# An antibody against ribosomal protein S8

The binder covers a patch of the archaeal 30S ribosomal protein S8 made of a charged helix face, a neighbouring strand and the loops around them. It is an antibody Fv, numbered sequentially along each chain.

Target: MLHDPLADAISAVRNAEKAGKRECTIGKNSKMIREVLARMQETGYIEKFEVADTARGGKIKVLLSGKINDCKVIVPRYFVKKDEYEQWEKQFLPASGVGILLVSTSKGLASHRDVRGKLGGALVAYVY

Starting design: VH: DVQLQESGPSLVKPSQTLSLTCSVTGDISGIYGVSWIRKFPGNRLEYMGYVNYKGMTYYNPSLKSRISITRDTSKNQYYLDLNSVTTEDTATYYCANQGLQYWGQGTLVTVSA VL: DIVLTQSPATLSVTPGNSVSLSCRASQSIDTLLHWYQQKSHESPRLLIKYAAFSVSGIPSRFSGSGSGTDFTLSINSVETEDFGMYFCQQSLSLPRTFGGGTKLEIK

Predicted structure:
């Protein structure tokens, strides 16, 4: 079974949110995890995140906002053309204008709202 | 469309408390907190802190215990108090949303005797 | 605190020419770097978020690039409305920090 640090990180956030916790700790500190958390922070799904304990590669402390209903990685990472986002919104998000899809593009990670009609990519995760 | 608007006195005497209000109107559905930022003469920007929709706060250590950021959820208003001001606190003060995308117009506060 | 160093401090340009503005971070900030424009008597306006993604309504002549510590804002064919201050801002850690700014002025 392949280890997926991003899936583990998102699961930790989802489980802590469902448990009503104020915070959780992510044991892996990777660029992809930080970039996902940054987009969740921008949209208010988490309050903030901080990298701590950098002497041992770092851990990420996440302060939860209570806004997450669900979040998961998307497997497989379906490719989406720039004009195809609507069908994937309908598949993973509960309603029009609710939640975000995170997309790995040639310019980096983005919310589908920022790249719709402009740039395609691989679906990574959803949050709503 | 969301709008943020700062209000408060334009002149404050040294040693007093600077108190400002940020009023948030329009489509507030994407507002999960308010940050305060100030711009000094000479164009230096300083992030002061935030309060979120649950009342949790962050304060820049540079302001130590002089700063308080609060809110009134019934009025969609957010408040900045900066205690014991000096002339070095003269700046234009802005409020913004948590992502620093939507900013108020700013209010100049001068601290002088 | 993460220090952002912008260069040059002032950039004089004739409208129609292209320019690049630099922002260097004191440590890696991944792509968590954002660009703002501020004209006289206005509030900051977000142009580019996450190093490379323009905000809705921003003219296509504005583009951003970079990752880690070195970031660039490019303006193709500068227009007279583009003159003003430009700031970079990092969102990796609190406190959020801003660069010292680059003044774009008419030559």
């Amino acid at each position: 079974m392949l280890h997926d640090p991003l899936a583990d990180a998102i699961s930790a956030v989802r489980n802590a949110e469902k448990a009503g916790k104020r915070e959780c700790t992510i044991g892996k500190n990777s660029k992809m995890i930080r970039e996902v958390l940054a987009r969740m922070q921008e949209t208010g799904y988490i309050e903030k995140f901080e990298v701590a304990d950098t002497a041992r590669g770092g851990k990420i402390k996440v302060l939860l906002s209570g806004k997450i209903n669900d979040c998961k990685v998307i497997v497989p990472r379906y490719f989406v053309k720039k004009d195809e986002y609507e069908q994937w919104e309908k598949q993973f998000l509960p309603a029009s204008g609710v939640g975000i899809l995170l997309v790995s593009t040639s310019k980096g990670l983005a919310s589908h709202r920022d790249v719709r009609g402009k740039l395609g990519g691989a679906l990574v995760a959803y949050v709503y | 469309d969301v709008q943020l608007q700062e209000s408060g006195p334009s002149l404050v005497k040294p040693s007093q408390t600077l108190s400002l209000t940020c009023s948030v109107t329009g489509d507030i559905s994407g507002i999960y907190g308010v940050s305060w930022i100030r711009k000094f003469p000479g164009n230096r920007l300083e992030y002061m802190g935030y309060v979120n929709y649950k009342g949790m706060t962050y304060y820049n250590p540079s302001l130590k215990s002089r700063i308080s950021i609060t809110r009134d959820t019934s009025k969609n208003q957010y408040y900045l108090d900066l205690n014991s001001v000096t002339t070095e606190d003269t700046a234009t003060y802005y409020c913004a949303n948590q992502g620093l995308q939507y900013w108020g117009q700013g209010t100049l506060v001068t601290v002088s005797a | 605190d993460i220090v952002l160093t912008q260069s040059p401090a002032t950039l004089s340009v004739t409208p129609g020419n292209s320019v690049s503005l630099s922002c260097r971070a004191s440590q890696s900030i991944d792509t968590l770097l954002h660009w703002y424009q501020q004209k006289s008597h206005e509030s900051p306006r977000l142009l580019i978020k996450y190093a490379a993604f323009s905000v809705s309504g921003i003219p296509s002549r504005f583009s951003g690039s970079g990752s880690g510590t070195d970031f660039t804002l490019s303006i193709n064919s500068v227009e007279t409305e583009d003159f003003g201050m430009y700031f970079c801002q990092q969102s990796l850690s609190l406190p959020r920090t801003f660069g010292g700014g680059t003044k774009l002025e008419i030559k």

All structures and shifts in binding here come from computation, not experiment. Each step mutates the parent sequence, the best design so far, and is compared with it.

## The light-chain loops and their heavy-chain partners

Step 1: what does light-chain Arg96Trp do?

Prediction: computed binding goes down sharply, and the parent sequence stays. Arg96 only grazes the target's Gln41, and the variant cannot be placed reliably. So faint a contact does not explain the loss, though the bulky indole may crowd its surroundings.

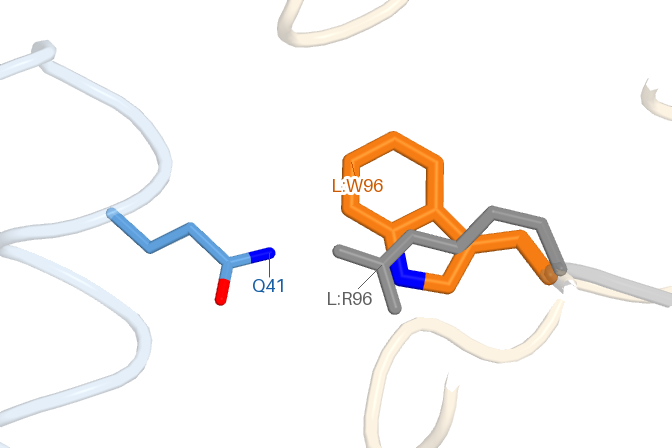
Light-chain Arg96Trp near target Gln41, with the old side chain gray, the new one orange and target residues blue. Throughout, dashed lines are the polar contacts of just the one model drawn; the text counts only contacts that most of the models share.

Step 2: what follows from heavy-chain Tyr53Phe with light-chain Lys49Ile + Tyr50Leu + Ser91Thr?

Prediction: the modelled interaction gets much weaker, so the set is dropped. In the parent sequence, Tyr53 hydrogen-bonds to the target's Ser65 backbone and Ser91 brushes Gln41. Lys49 forms salt bridges with Glu42 and Asp114, while Tyr50 lies against Arg39 and hydrogen-bonds to Glu42. No dependable pose emerges, plausibly because hydrocarbon side chains cannot satisfy these acids.

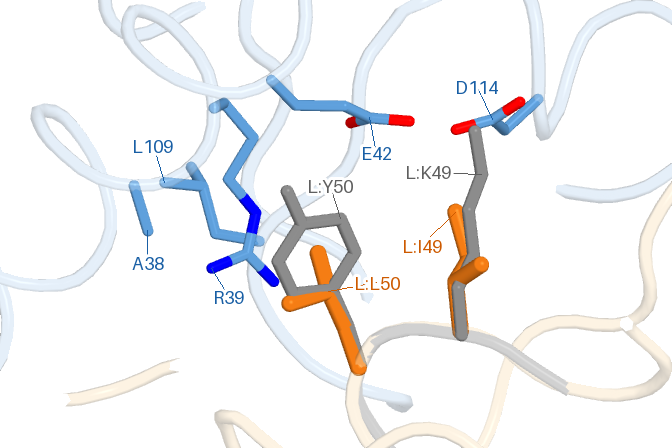
Light-chain Tyr50Leu + Lys49Ile, overlaid on the earlier pose, by target Arg39, Glu42 and Asp114.

Step 3: how does heavy-chain Met56Tyr with light-chain Leu92Val fare?

Prediction: the pair is predicted to diminish binding and is discarded. Tyr56 rests against the target's Arg22 as methionine does, but the shorter Val92 scarcely reaches Phe49, which leucine packs against. That lost hydrophobic contact is a possible cause.

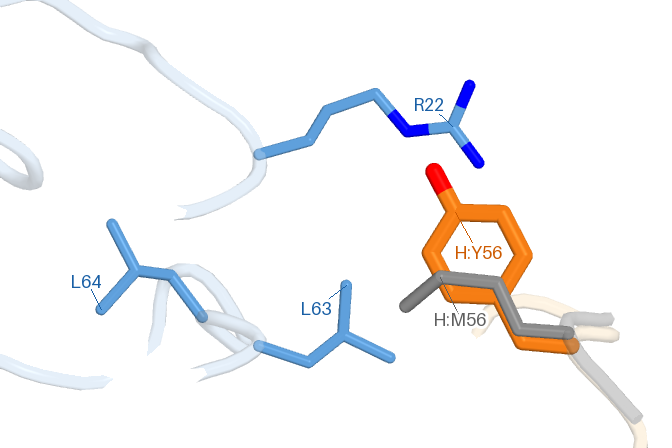
Heavy-chain Met56Tyr beside target Arg22, Leu63 and Leu64.

Step 4: what about heavy-chain Tyr50Phe + Met56Thr with light-chain Thr31Ile + Phe53Met?

Prediction: computed binding falls steeply, and none is kept. The mutations remove hydroxyls at heavy-chain Tyr50 and light-chain Thr31, which hydrogen-bond to the target's Glu47 and Glu35 respectively. They also replace Met56 beside Arg22 and the Phe53 ring lying across Lys107 to Ala110 and Val115. With the new pose uncertain, any of these could matter.

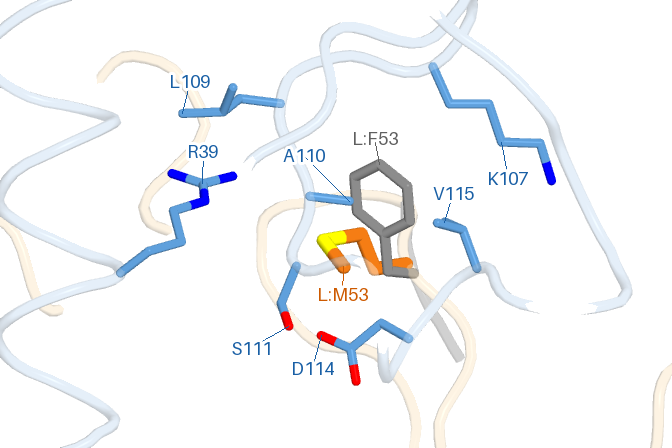
Light-chain Phe53Met, overlaid on the earlier pose, near target Lys107, Leu109, Ala110 and Val115.

## The helix face around Glu42

Step 5: what happens with light-chain Tyr50Glu alone?

Prediction: the modelled interaction becomes far weaker, and tyrosine stays. No trustworthy pose is found. Glutamate might seem a match for the target's Arg39, but it gives up the ring that packs there and puts a negative charge where a hydroxyl bonds to Glu42. Both probably hurt.

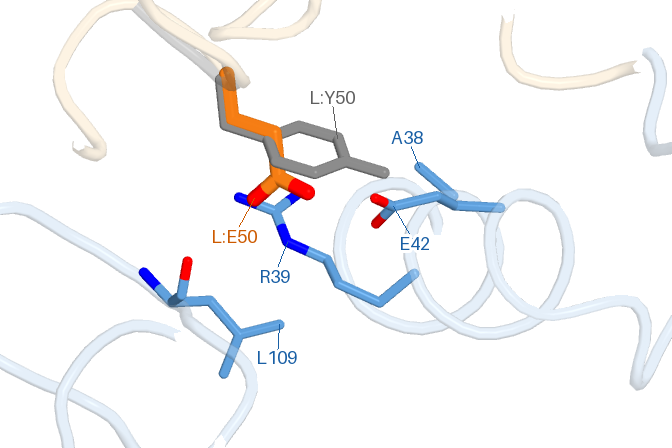
Light-chain Tyr50Glu, overlaid on the earlier pose, facing target Ala38, Arg39 and Glu42.

Step 6: and heavy-chain Tyr32Asp with light-chain Tyr50Asp?

Prediction: these are expected to diminish binding greatly and are rejected. Tyr32 covers the target's Thr43, Gly44 and Lys67, and Tyr50 covers Arg39 and Glu42. Short carboxylates probably replace neither ring, though the placement is too uncertain to confirm this.

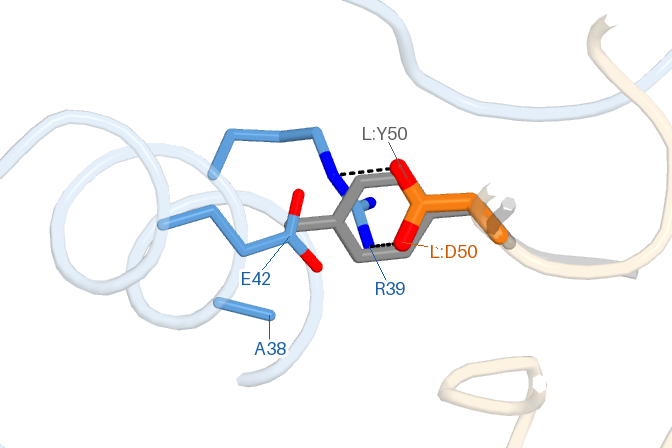
Light-chain Tyr50Asp near target Ala38, Arg39 and Glu42.

Step 7: what comes of heavy-chain Tyr50Asn + Tyr58Pro with light-chain Lys49Arg + Tyr50Leu?

Prediction: computed binding drops a long way, leaving the parent sequence in place. Arg49 retains the positive charge facing the target's Glu42 and Asp114, but the tyrosines bonding to Glu47 and Glu42 are both gone. Tyr58 has no lasting target contact, although proline could distort its backbone. The variant has no convincing pose.

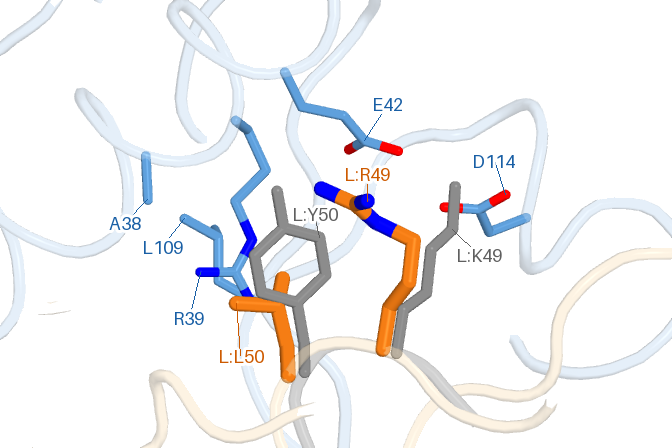
Light-chain Tyr50Leu + Lys49Arg, overlaid on the earlier pose, by target Arg39, Glu42 and Asp114.

Step 8: what does heavy-chain Gly99Ser do?

Prediction: it is predicted to boost binding and joins the parent sequence. Glycine in this CDR-H3 position makes no stable contact, whereas serine just reaches the target's Glu42. Elsewhere, heavy-chain Met56 leaves Arg22. The contacts explain little, but serine may steady the loop.

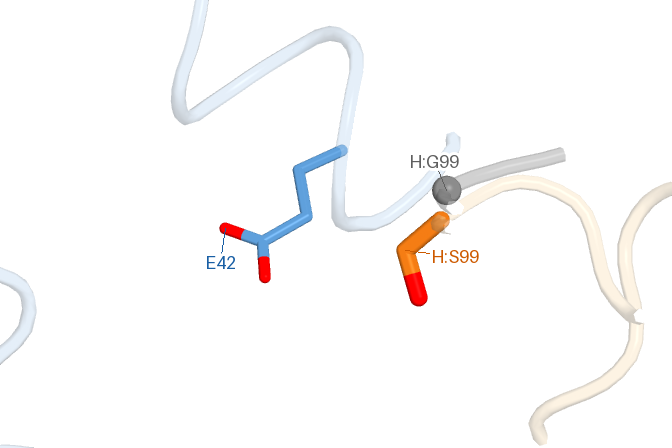
Heavy-chain Gly99Ser beside target Glu42.

Step 9: how about heavy-chain Lys54Thr with light-chain Thr31Tyr + Leu32Glu + Lys49Asn?

Prediction: the modelled interaction weakens severely, and the set is abandoned. In the parent sequence, Lys54 hydrogen-bonds to the target's Ser65 backbone, Thr31 bonds to Glu35, and Leu32 sits on Ala38. No reliable pose remains. Putting an acid against alanine and losing Lys49's salt bridges are both plausible costs.

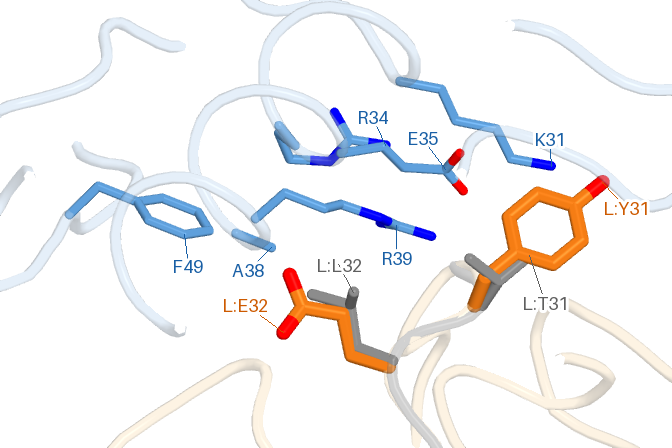
Light-chain Leu32Glu + Thr31Tyr, overlaid on the earlier pose, near target Glu35 and Ala38.

## The strand from Glu47 to Phe49

Step 10: what follows from heavy-chain Met56Asn with light-chain Leu94Ser?

Prediction: computed binding goes up, and both mutations are carried forward. Met56, by now against the target's Leu63, gives way to an asparagine that hydrogen-bonds to Glu47. Ser94 bonds to Lys48, which leucine only skims. Light-chain Tyr50 also gains a bond to the Ala38 backbone, while heavy-chain Asn52 loses its packing on Glu47. Polar partners seem to suit this charged strand, though either mutation could be responsible.

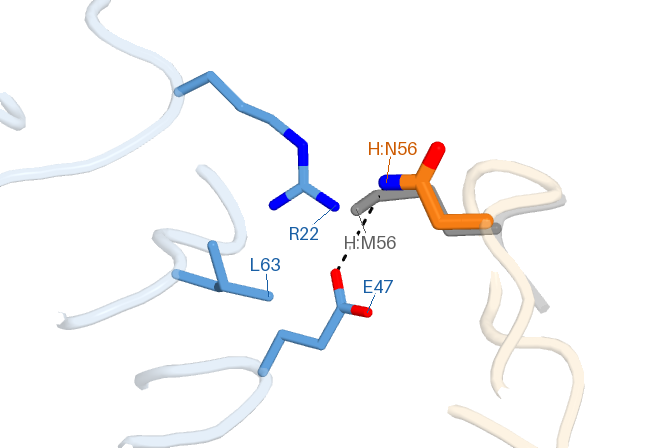
Heavy-chain Met56Asn among target Arg22, Glu47 and Leu63.

Step 11: what about heavy-chain Tyr58Gln with light-chain Tyr50Arg + Leu92Ile + Ser94Thr?

Prediction: this set is predicted to diminish binding heavily and is not retained. Tyr58 brushes the target's Lys48, Ser94 bonds to it, and Leu92 meets Phe49. Arg50 could pair with Glu42, but it lacks the ring and may repel Arg39. Without a credible pose, the causes remain open.

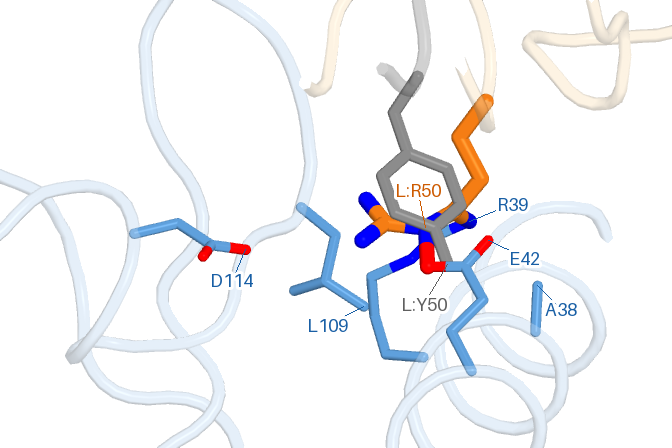
Light-chain Tyr50Arg near target Ala38, Arg39 and Glu42.

Step 12: how does heavy-chain Gly33Gln + Asn52Ser + Lys54Arg with light-chain Thr31Ser fare?

Prediction: the modelled interaction gets stronger, making this the parent sequence. Gln33 reaches the target's Glu47 backbone, which glycine does not, and Ser52 preserves the bond to Glu47. Lys54 has only a glancing contact by now, but Arg54 bonds to the Leu64 and Ser65 backbone and lies against Arg22 despite their like charges. Ser31 keeps the bond to Glu35 and adds a backbone-mediated one. The added hydrogen bonds may explain the gain, which belongs to the set as a whole.

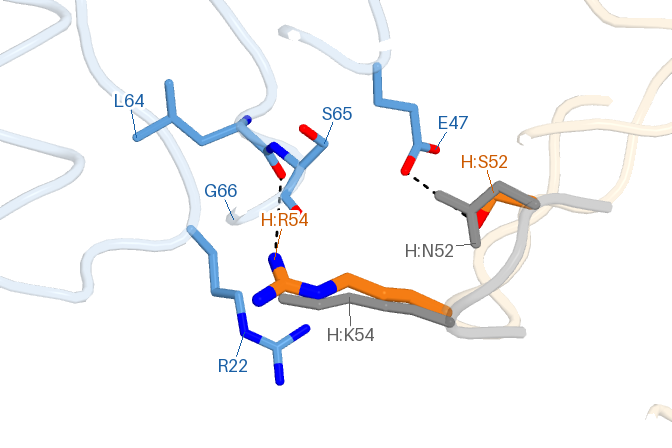
Heavy-chain Lys54Arg + Asn52Ser by target Arg22, Glu47, Leu64 and Ser65.

## The flanking loops

Step 13: what does heavy-chain Tyr53Ser + Arg54Leu do?

Prediction: computed binding is about level, so the parent sequence stands. Ser53 hardly touches the target's Lys67, Leu54 rests on Ser65, and both positions lose their hydrogen bonds to the target backbone. Relief of the repulsion with Arg22 may compensate, or these bonds may contribute little.

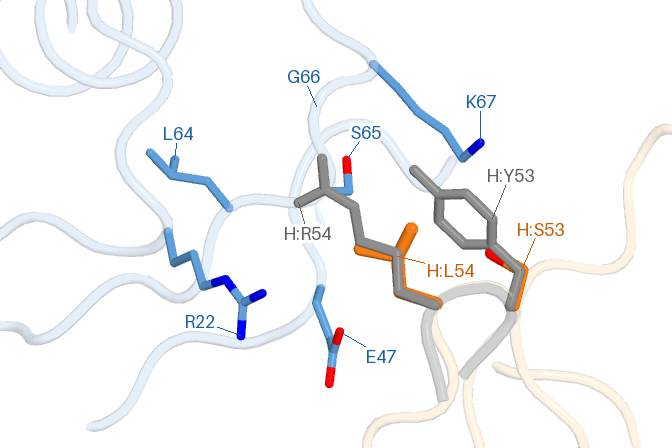
Heavy-chain Arg54Leu + Tyr53Ser near target Arg22, Ser65 and Lys67.

Step 14: and heavy-chain Ile28Ser + Asn56Asp with light-chain Ser31Thr + Val55Leu?

Prediction: the modelled interaction hardly changes, and the set is not adopted. Asp56 gains a salt bridge with the target's Arg22 but sits near the like-charged Glu47, which loses its bonds to heavy-chain positions 52 and 56. These effects may cancel. Thr31 still bonds to Glu35, though without the backbone bond, and positions 28 and 55 make no lasting contact.

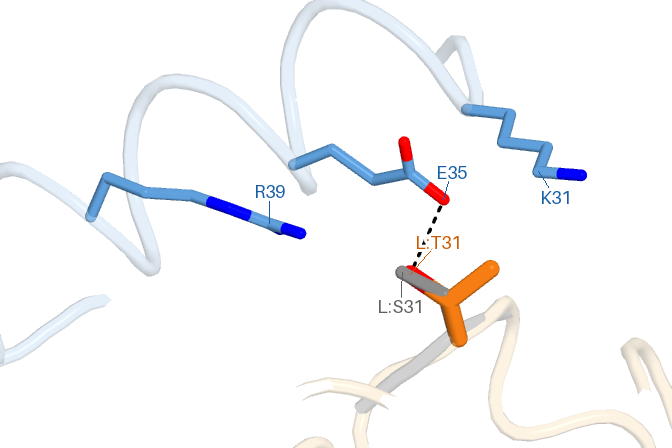
Light-chain Ser31Thr beside target Lys31, Glu35 and Arg39.

Step 15: what comes of light-chain Leu32Met + Tyr50Ile + Phe53Val + Ser94Thr?

Prediction: computed binding goes far down, and the mutations are discarded. Met32 still covers the target's Ala38, but Ile50 holds only Arg39, losing Ala38 and Glu42. Val53 meets Asp114 instead of the broad patch around Leu109, and Thr94 no longer bonds to Lys48. Light-chain Ser31 also lets go of Glu35. Losing the aromatic rings likely contributes.

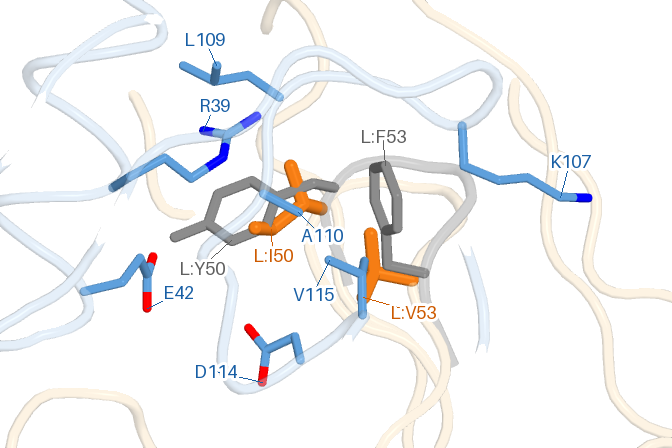
Light-chain Phe53Val + Tyr50Ile near target Arg39, Glu42, Leu109 and Asp114.

## The interface as a whole

The best design comes from step 12 and is predicted to bind far better than the start, with a confidently modelled interface. It carries heavy-chain Gly33Gln + Asn52Ser + Lys54Arg + Met56Asn + Gly99Ser and light-chain Thr31Ser + Leu94Ser.

Final design: VH: DVQLQESGPSLVKPSQTLSLTCSVTGDISGIYQVSWIRKFPGNRLEYMGYVSYRGNTYYNPSLKSRISITRDTSKNQYYLDLNSVTTEDTATYYCANQSLQYWGQGTLVTVSA VL: DIVLTQSPATLSVTPGNSVSLSCRASQSIDSLLHWYQQKSHESPRLLIKYAAFSVSGIPSRFSGSGSGTDFTLSINSVETEDFGMYFCQQSLSSPRTFGGGTKLEIK

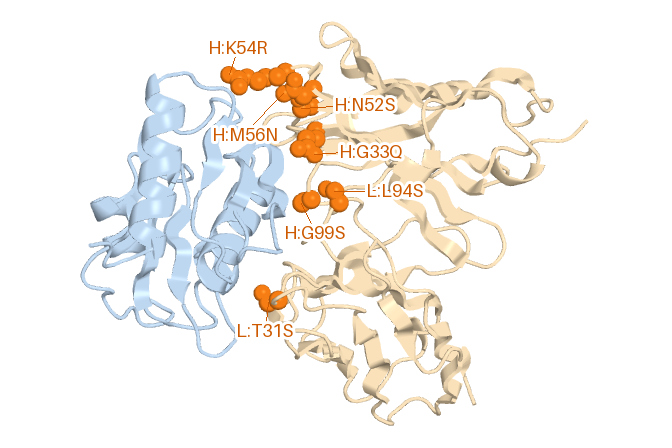
The final complex, with the target pale blue, the binder pale orange and side chains that differ from the start as orange spheres.

On the target's helix, the predictions favor light-chain Tyr50 across Ala38, Arg39 and Glu42, a positive light-chain residue 49 facing Glu42 and Asp114, and a small hydroxyl at light-chain 31 for Glu35. Heavy-chain Ser99 beside Glu42 is the only gain traced to a single mutation.

Along the strand, they favor neutral hydrogen-bonding groups: heavy-chain Gln33, Tyr50, Ser52 and Asn56 around Glu47, and light-chain Ser94 at Lys48. They also favor retaining the packing of light-chain Phe53 near Leu109, Leu32 on Ala38 and Leu92 on Phe49, and of heavy-chain Tyr32 near Thr43, although these are only changed in combination. Heavy-chain 53 and 54 appear more tolerant.

The predictions argue against tryptophan at light-chain 96, against stripping polar partners from the target's acids and, most consistently, against replacing light-chain Tyr50, whether with an acidic, basic or aliphatic side chain.